The binder covers a patch of a Campylobacter YafQ family toxin, part of a type II toxin-antitoxin system, where the target's N-terminal helix lies beside its beta strands and a short helix near the C-terminus. Hydrophobic side chains share this surface with polar and charged ones.

Target sequence: MGFKKINKVVTELQSQDELSPSIKDHPLIGNLKDYRECHIFGDLIIIYQRDDESLTLYRIGRHQDLFKNY

The starting design is a 92-residue minibinder: MSVRTRLKQIISWMYAFAENGNSKDEKKAAKKLAEIKKIFKGKISKKDIKKVEKILKKIRKLVKKIKDKEIREIYLEFLNEIISVFKELLNQ

Predicted starting complex, target first:
């Protein structure tokens, strides 16, 4: 269940197709201005970077866990 | 993409998830996943294959201890996929 959803989102991020609205993909600001955030389900999110050649997953986890040091 | 690249990708996803976990078992699993990541930086010997198999068994034991059922199931799904892709790699 969880892995299939993570895999689906990452596959969409790797493709050139438009992202599903439920992913709520958006840029981050401040210290993470070079990163984007997208949603998997519930409060589970991915923080990532992408360029024409690669996709780099920076963090995966619940929103509260990924930002608790700020 | 190659089977090896796919395997390294899934290991990295599980590592990222474990690194941000709140429990001792998740932190220990992250350390063991880092060991596997290091092994896959170079050529994989027969000795390395046996080492990876032992580490995966240790990770499974750690993951089964996680009390949050939803989180535990995510880890088990990651691990099952890693094992499946690893077996595919070995059958080449």
């Amino acid at each position: 269940m969880g892995f299939k959803k993570i895999n689906k989102v990452v596959t969409e991020l790797q493709s050139q197709d438009e992202l599903s609205p439920s992913i709520k993909d958006h840029p981050l600001i401040g210290n993470l201005k070079d990163y984007r955030e997208c949603h998997i389900f519930g409060d589970l999110i991915i923080i990532y970077q992408r360029d024409d050649e690669s996709l780099t997953l920076y963090r995966i986890g619940r929103h509260q866990d990924l930002f608790k040091n700020y | 993409m190659s089977v090896r690249t796919r395997l390294k990708q899934i290991i990295s996803w599980m590592y990222a998830f474990a690194e941000n976990g709140n429990s001792k078992d998740e932190k220990k699993a992250a350390k063991k996943l880092a060991e596997i990541k290091k092994i896959f930086k170079g050529k994989i010997s027969k000795k390395d294959i046996k080492k990876v198999e032992k580490i995966l068994k240790k990770i499974r034991k750690l993951v089964k201890k996680i009390k949050d059922k939803e989180i535990r199931e995510i880890y088990l799904e990651f691990l099952n996929e890693i094992i499946s892709v690893f077996k595919e790699l070995l059958n080449q």

It meets the target mainly through helices 1 and 4. Each candidate makes one swap in the template, meaning the best design so far, and is compared with it. All structures and binding effects here come from computation, and none has been measured.

## Candidate 1: Phe78Arg

In the Phe78Arg variant, recognition of the target is predicted to be poorer. Phe78, on binder helix 4, rests against target Phe3 and Ile6, whereas the arginine variant has no reliably modelled binding position. A charged group is probably a poor substitute for an aromatic ring beside these nonpolar residues.

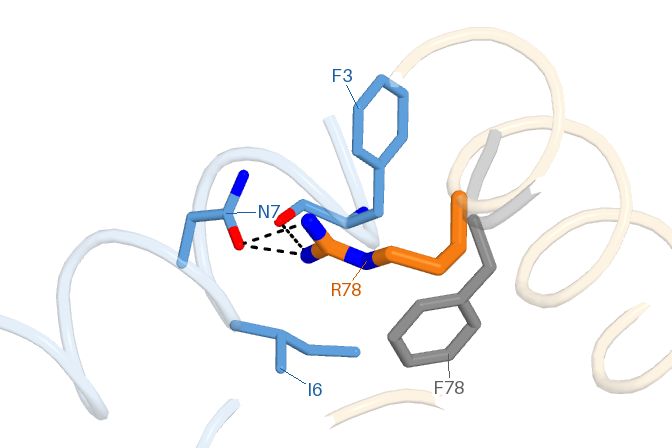
Phe78Arg with target Phe3, Ile6 and Asn7, showing the old side chain in gray, the new one in orange and target residues in blue. Dashes in these pictures mark polar contacts in a single prediction; only those that persist from model to model count as bonds in the text.

## Candidate 2: Asp68Lys

Modelling suggests that, upon Asp68Lys, the binder loses affinity for the target. Asp68 sits in a binder loop and only grazes target Arg62. With lysine, the placement of the binder becomes uncertain. So light a contact explains little, though reversing the charge may turn attraction to the arginine into repulsion.

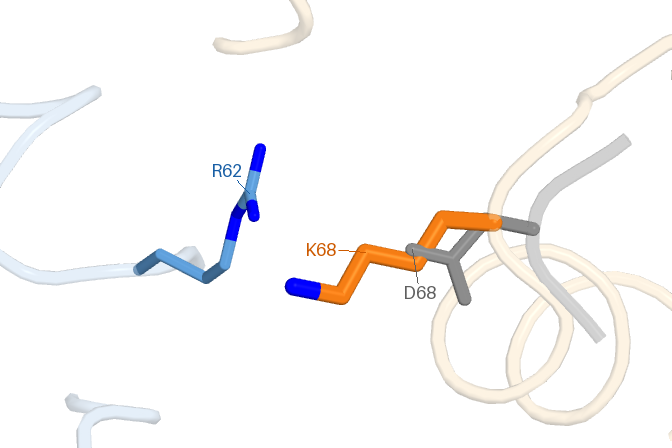
Asp68Lys beside target Arg62.

## Candidate 3: Phe17Ile

Applied to this binder, Phe17Ile is predicted to be neutral for binding the target. On binder helix 1, the phenylalanine touches target Ile60 and Gly61, while isoleucine touches Ile60 and Leu44.

Its neighbours adjust too. Binder Trp13 trades target Phe3 and Asn7 for Ile6 and Ile60. Binder Asn20 gains a hydrogen bond to the backbone of target Ile60, while binder Ala16 loses contact with that residue. These changes seem to balance, and the template keeps Phe17.

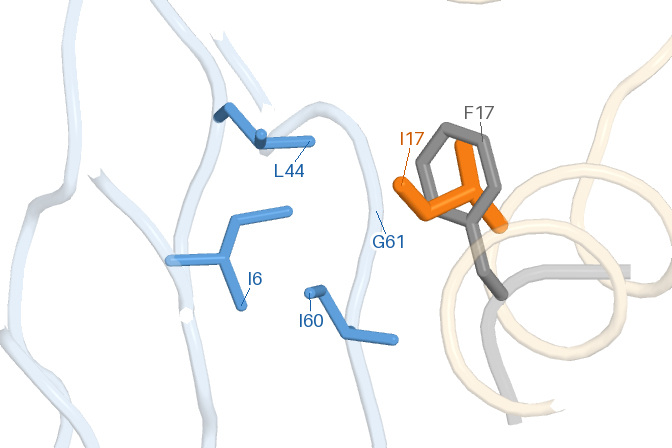
Phe17Ile among target Ile6, Leu44, Ile60 and Gly61.

## Candidate 4: Gln9Leu

The Gln9Leu variant is expected to recognize the target less well. Gln9, on binder helix 1, lies just within reach of target Gln14, and the leucine variant yields no dependable model of the complex. Leucine cannot form side-chain hydrogen bonds, which may matter opposite a polar amide.

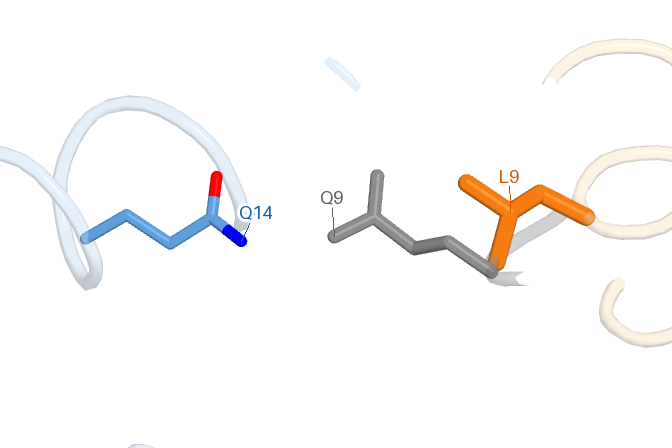
Gln9Leu near target Gln14.

## Candidate 5: Glu81Ile

Upon Glu81Ile, the binder's computed affinity falls. Glu81 on binder helix 4 lies against target Phe3. Isoleucine might seem a natural partner for that ring, yet the variant cannot be placed with confidence. The contacts do not explain the loss, although a beta-branched residue is generally less comfortable in a helix.

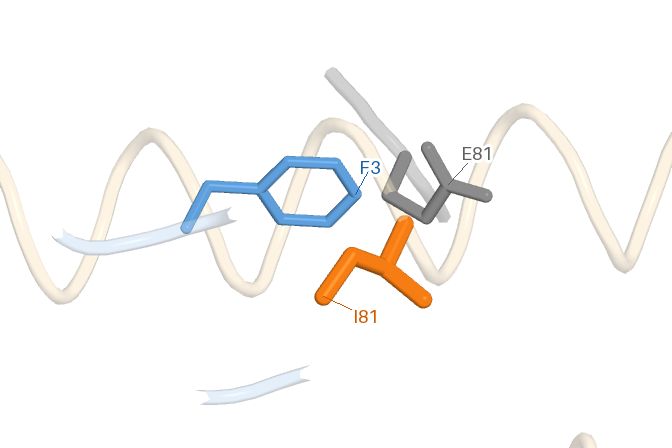
Glu81Ile next to target Phe3.

## Candidate 6: Phe78Asp

Phe78Asp is predicted to be detrimental to binding. The swap removes the helix 4 ring that meets target Phe3 and Ile6, leaving no well-defined binding arrangement. Since both charges now fare worse at this position, lost hydrophobic packing is a likelier cause than the sign of the charge.

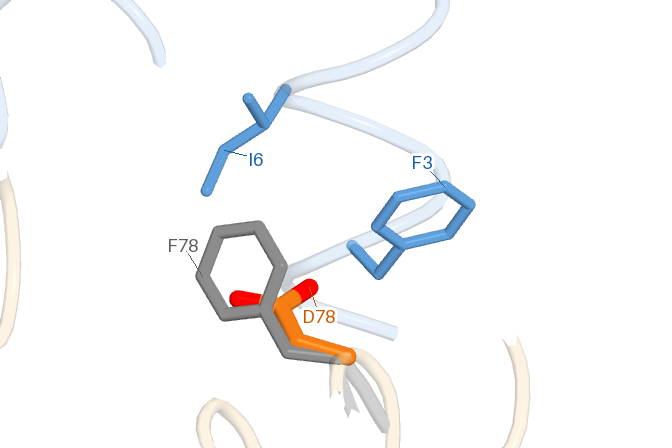
Phe78Asp, with the variant laid onto the template's pose, beside target Phe3 and Ile6.

## Candidate 7: Asn20Glu

In the Asn20Glu variant, predicted recognition of the target is poorer. Asn20, at the end of binder helix 1, contacts target Leu66. The glutamate variant is modelled too uncertainly to assign contacts. Its longer side chain may crowd the site, and a negative charge is generally unfavorable at a helix's C-terminal end.

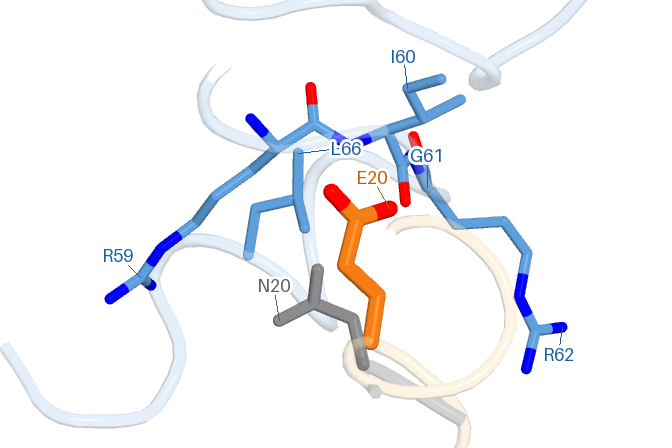
Asn20Glu, overlaid on the template's pose, with target Arg59, Ile60, Gly61, Arg62 and Leu66.

## Candidate 8: Trp13Met

Modelling suggests that, upon Trp13Met, the binder gains affinity for the target. From the middle of binder helix 1, methionine reaches the same target residues as tryptophan: Phe3, Asn7, Val10 and Leu57. Binder Gln9 also gains a hydrogen bond to target Gln14. A slimmer, flexible hydrophobic chain may fit between the target's helix and strand more easily than a rigid indole. Met13 enters the template.

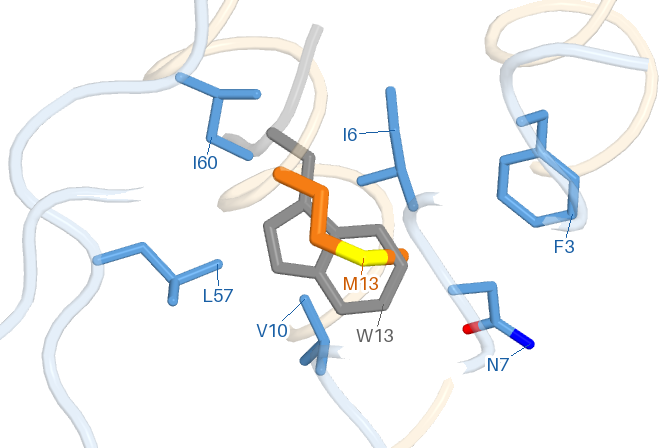
Trp13Met among target Phe3, Ile6, Asn7, Val10, Leu57 and Ile60.

## Candidate 9: Asn22Thr

Applied to the new template, Asn22Thr is predicted to be beneficial for binding. In the loop after binder helix 1, asparagine forms a hydrogen bond to target Asp65, whereas threonine simply leans against it. Binder Asn20 gains contact with target Ile60. The improvement despite a lost hydrogen bond suggests that threonine helps this end of the helix settle. Thr22 is carried forward with Met13.

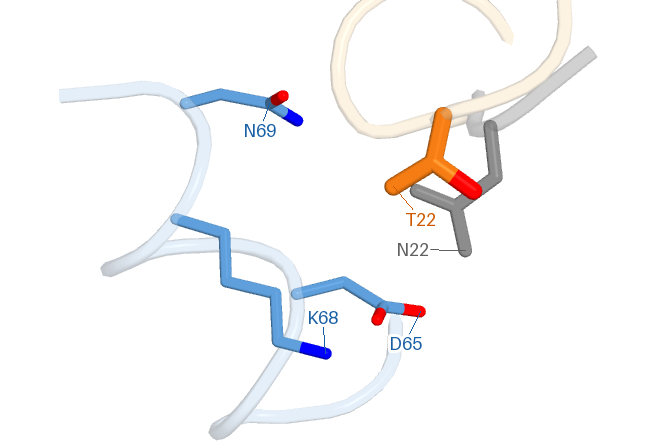
Asn22Thr with target Asp65, Lys68 and Asn69.

## Candidate 10: Phe78Val

In the Phe78Val variant, recognition is predicted to be far poorer. With the helix 4 ring gone from target Phe3 and Ile6, no convincing complex emerges. Valine is nonpolar but probably too short to fill the space. Together with the charged swaps, this suggests that the site needs size and shape as well as hydrophobicity.

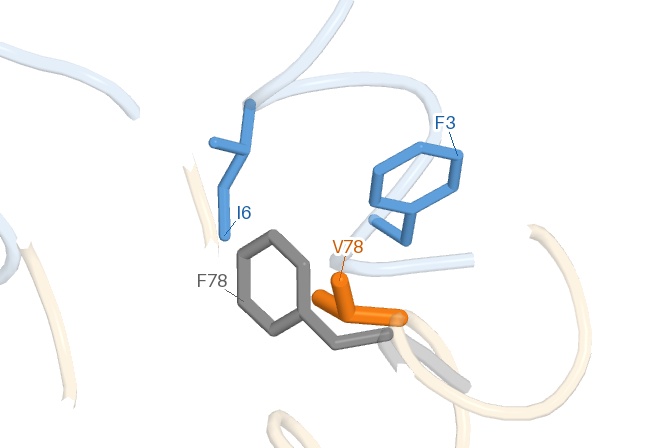
Phe78Val opposite target Phe3 and Ile6.

## Candidate 11: Met13Gln

Upon Met13Gln, the binder is modelled to lose affinity. In the current template, Met13 on helix 1 touches target Phe3, Asn7, Val10, Leu57 and Ile60. Glutamine retains Asn7 and Val10, forming a hydrogen bond to the former. Binder Gln9 loses target Val10, and binder Ala16 loses target Leu57 and Arg59.

Target Arg62 gains a salt bridge with binder Asp68 and contact with binder Ile71, but these apparently cannot offset placing an amide in a mostly nonpolar site.

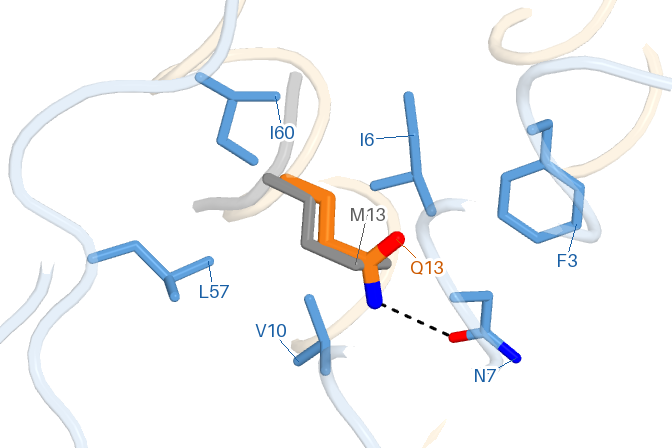
Met13Gln with target Phe3, Ile6, Asn7, Val10, Leu57 and Ile60.

## Candidate 12: Asn20Tyr

Asn20Tyr is predicted to harm binding. At the end of binder helix 1, Asn20 now meets target Arg59, Ile60, Asp65 and Leu66, of which tyrosine keeps only Arg59 and Leu66. Binder Ala16 also parts from target Leu57, and binder Glu19 from target Arg59. The bulky ring may prop the helix away from the strand.

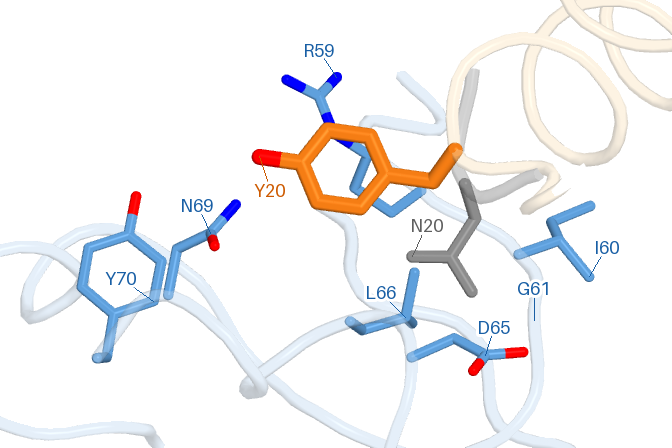
Asn20Tyr among target residues including Arg59, Ile60, Asp65 and Leu66.

## Candidate 13: Ala16Tyr

In the Ala16Tyr variant, computed recognition is weaker. Ala16 on binder helix 1 nestles against target Leu57, Arg59 and Ile60, with a hydrogen bond between its backbone and that of Ile60. Tyrosine keeps Leu57 and Ile60 but loses Arg59 and the hydrogen bond.

Binder Phe17 and Ile71 gain target Leu44 and Arg62, respectively, while binder Gln9, Met13 and Glu19 lose target Val10, Leu57 and Arg59. A small residue seems necessary for the backbones to approach closely.

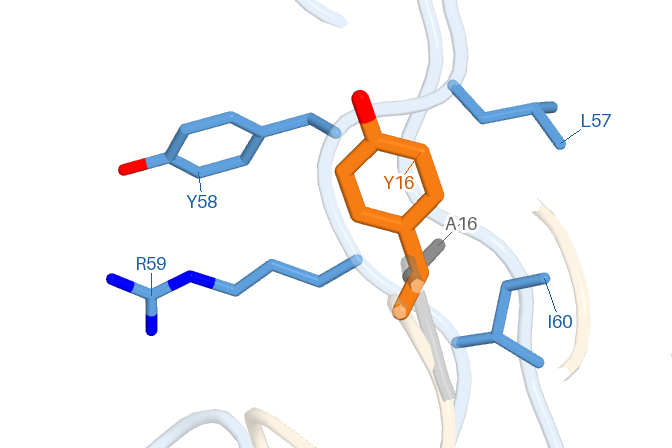
Ala16Tyr along target Leu57, Tyr58, Arg59 and Ile60.

## Candidate 14: Met13Leu

Modelling suggests that, upon Met13Leu, the binder suffers a large loss of affinity. From binder helix 1, methionine spans target Phe3, Asn7, Val10, Leu57 and Ile60, while the leucine variant has no trustworthy placement. Size alone is an unlikely cause, since the larger tryptophan is accommodated in the starting design. Leucine's shorter, forked side chain may lack the reach or shape required.

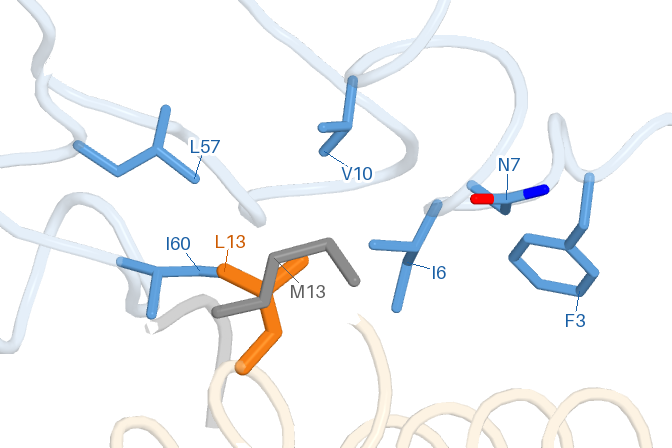
Met13Leu amid target Phe3, Ile6, Asn7, Val10, Leu57 and Ile60.

## Candidate 15: Glu77Trp

Applied to this binder, Glu77Trp is predicted to be strongly detrimental. Glu77 on binder helix 4 forms hydrogen bonds to the backbone of target Met1, Gly2 and Phe3, and also rests against Phe3. With tryptophan, the binding arrangement is unresolved. A carboxylate suits the exposed backbone amides at the start of a helix, so the swap probably removes a cap that an indole cannot replace.

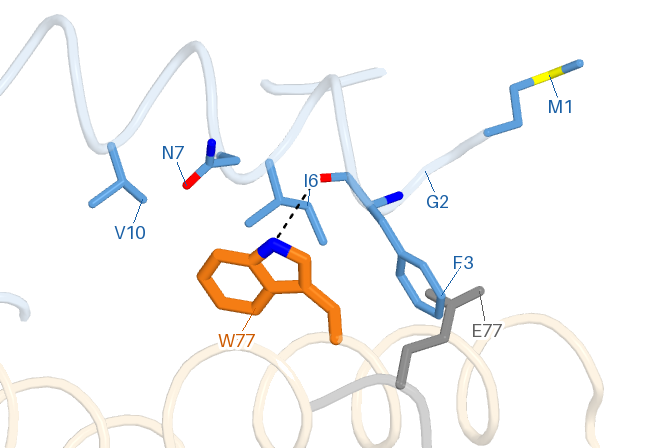
Glu77Trp with target Met1, Gly2, Phe3, Ile6, Asn7 and Val10.

## Candidate 16: Asn20Gly

In the Asn20Gly variant, recognition of the target is predicted to be far better. Glycine only brushes target Arg59, Ile60, Asp65 and Leu66, all of which asparagine contacts. The new interactions lie elsewhere: binder Glu19 makes a backbone hydrogen bond to target Arg59, and target Arg62 gains a salt bridge with binder Asp68 and contact with binder Ile71. Binder Met13 loses target Phe3.

Removing the side chain may relieve crowding or ease the turn out of helix 1, consistent with the losses for glutamate and tyrosine. The Arg62 contacts alone are unlikely to explain the gain, as they also appear with Met13Gln. Gly20 joins the template.

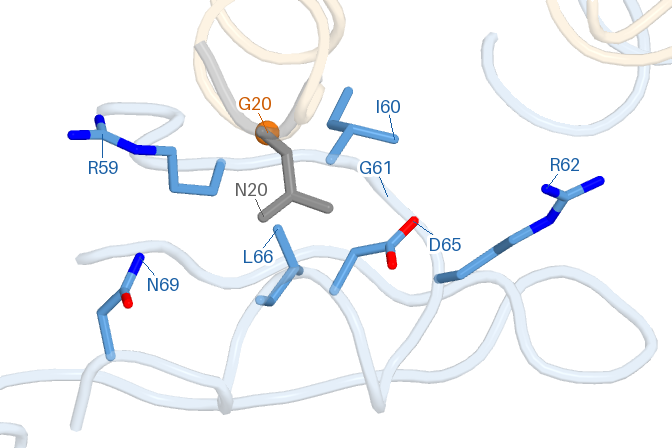
Asn20Gly near target residues including Arg59, Ile60, Arg62, Asp65 and Leu66.

## Candidate 17: Lys43Pro

Modelling suggests that, upon Lys43Pro, the binder retains its affinity. Neither residue makes a persistent target contact from this binder loop, which apparently tolerates proline's restricted backbone. The template keeps Lys43.

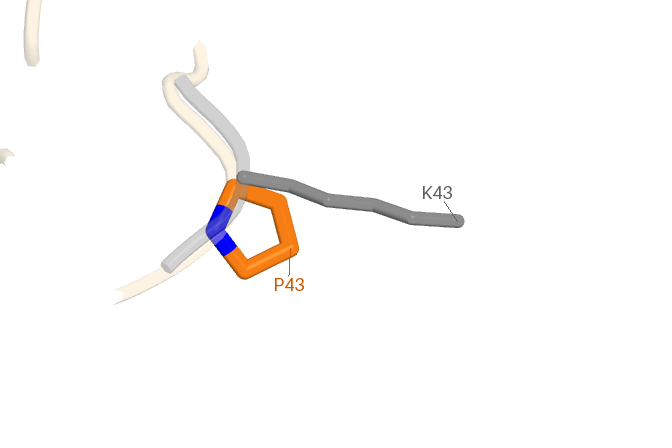
Lys43Pro, with no target residue close enough to be drawn.

## The resulting design

The best design overall combines Trp13Met, Asn20Gly and Asn22Thr. It is predicted to bind far better than the starting design, and its interface is modelled with confidence.

Final sequence: MSVRTRLKQIISMMYAFAEGGTSKDEKKAAKKLAEIKKIFKGKISKKDIKKVEKILKKIRKLVKKIKDKEIREIYLEFLNEIISVFKELLNQ

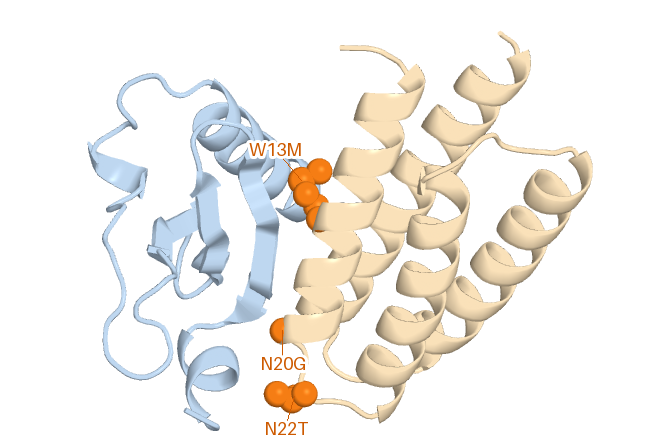
The whole final complex, with the target in pale blue, the binder in pale orange and side chains that differ from the start as orange spheres.

## What this target wants

The predictions favor a binder whose helix 1 lies close against the target strand carrying Leu57 to Ile60. At binder position 13, long, flexible, nonpolar methionine does better than tryptophan, glutamine or leucine. Small residues are preferred further along, with alanine at 16 and glycine at 20, followed by threonine at loop position 22. Position 17 accepts either phenylalanine or isoleucine.

On helix 4, the models favor binder Glu77 to cap the target's N-terminal helix and a large hydrophobic ring at position 78 against target Phe3 and Ile6. Polar partners complete the final interface: binder Gln9 forms a hydrogen bond to target Gln14, binder Glu19 pairs with target Arg59, and binder Asp68 and Glu70 pair with target Arg62, although Glu19 and Glu70 are untested by any swap.

In the binder, the predictions argue against bulk at 16 or 20, a charged or short side chain at 78, a positive charge at 68, and hydrophobic replacements for Gln9, Glu77 or Glu81. On this surface, they favor side chains that leave room for a close fit over added hydrophobic bulk.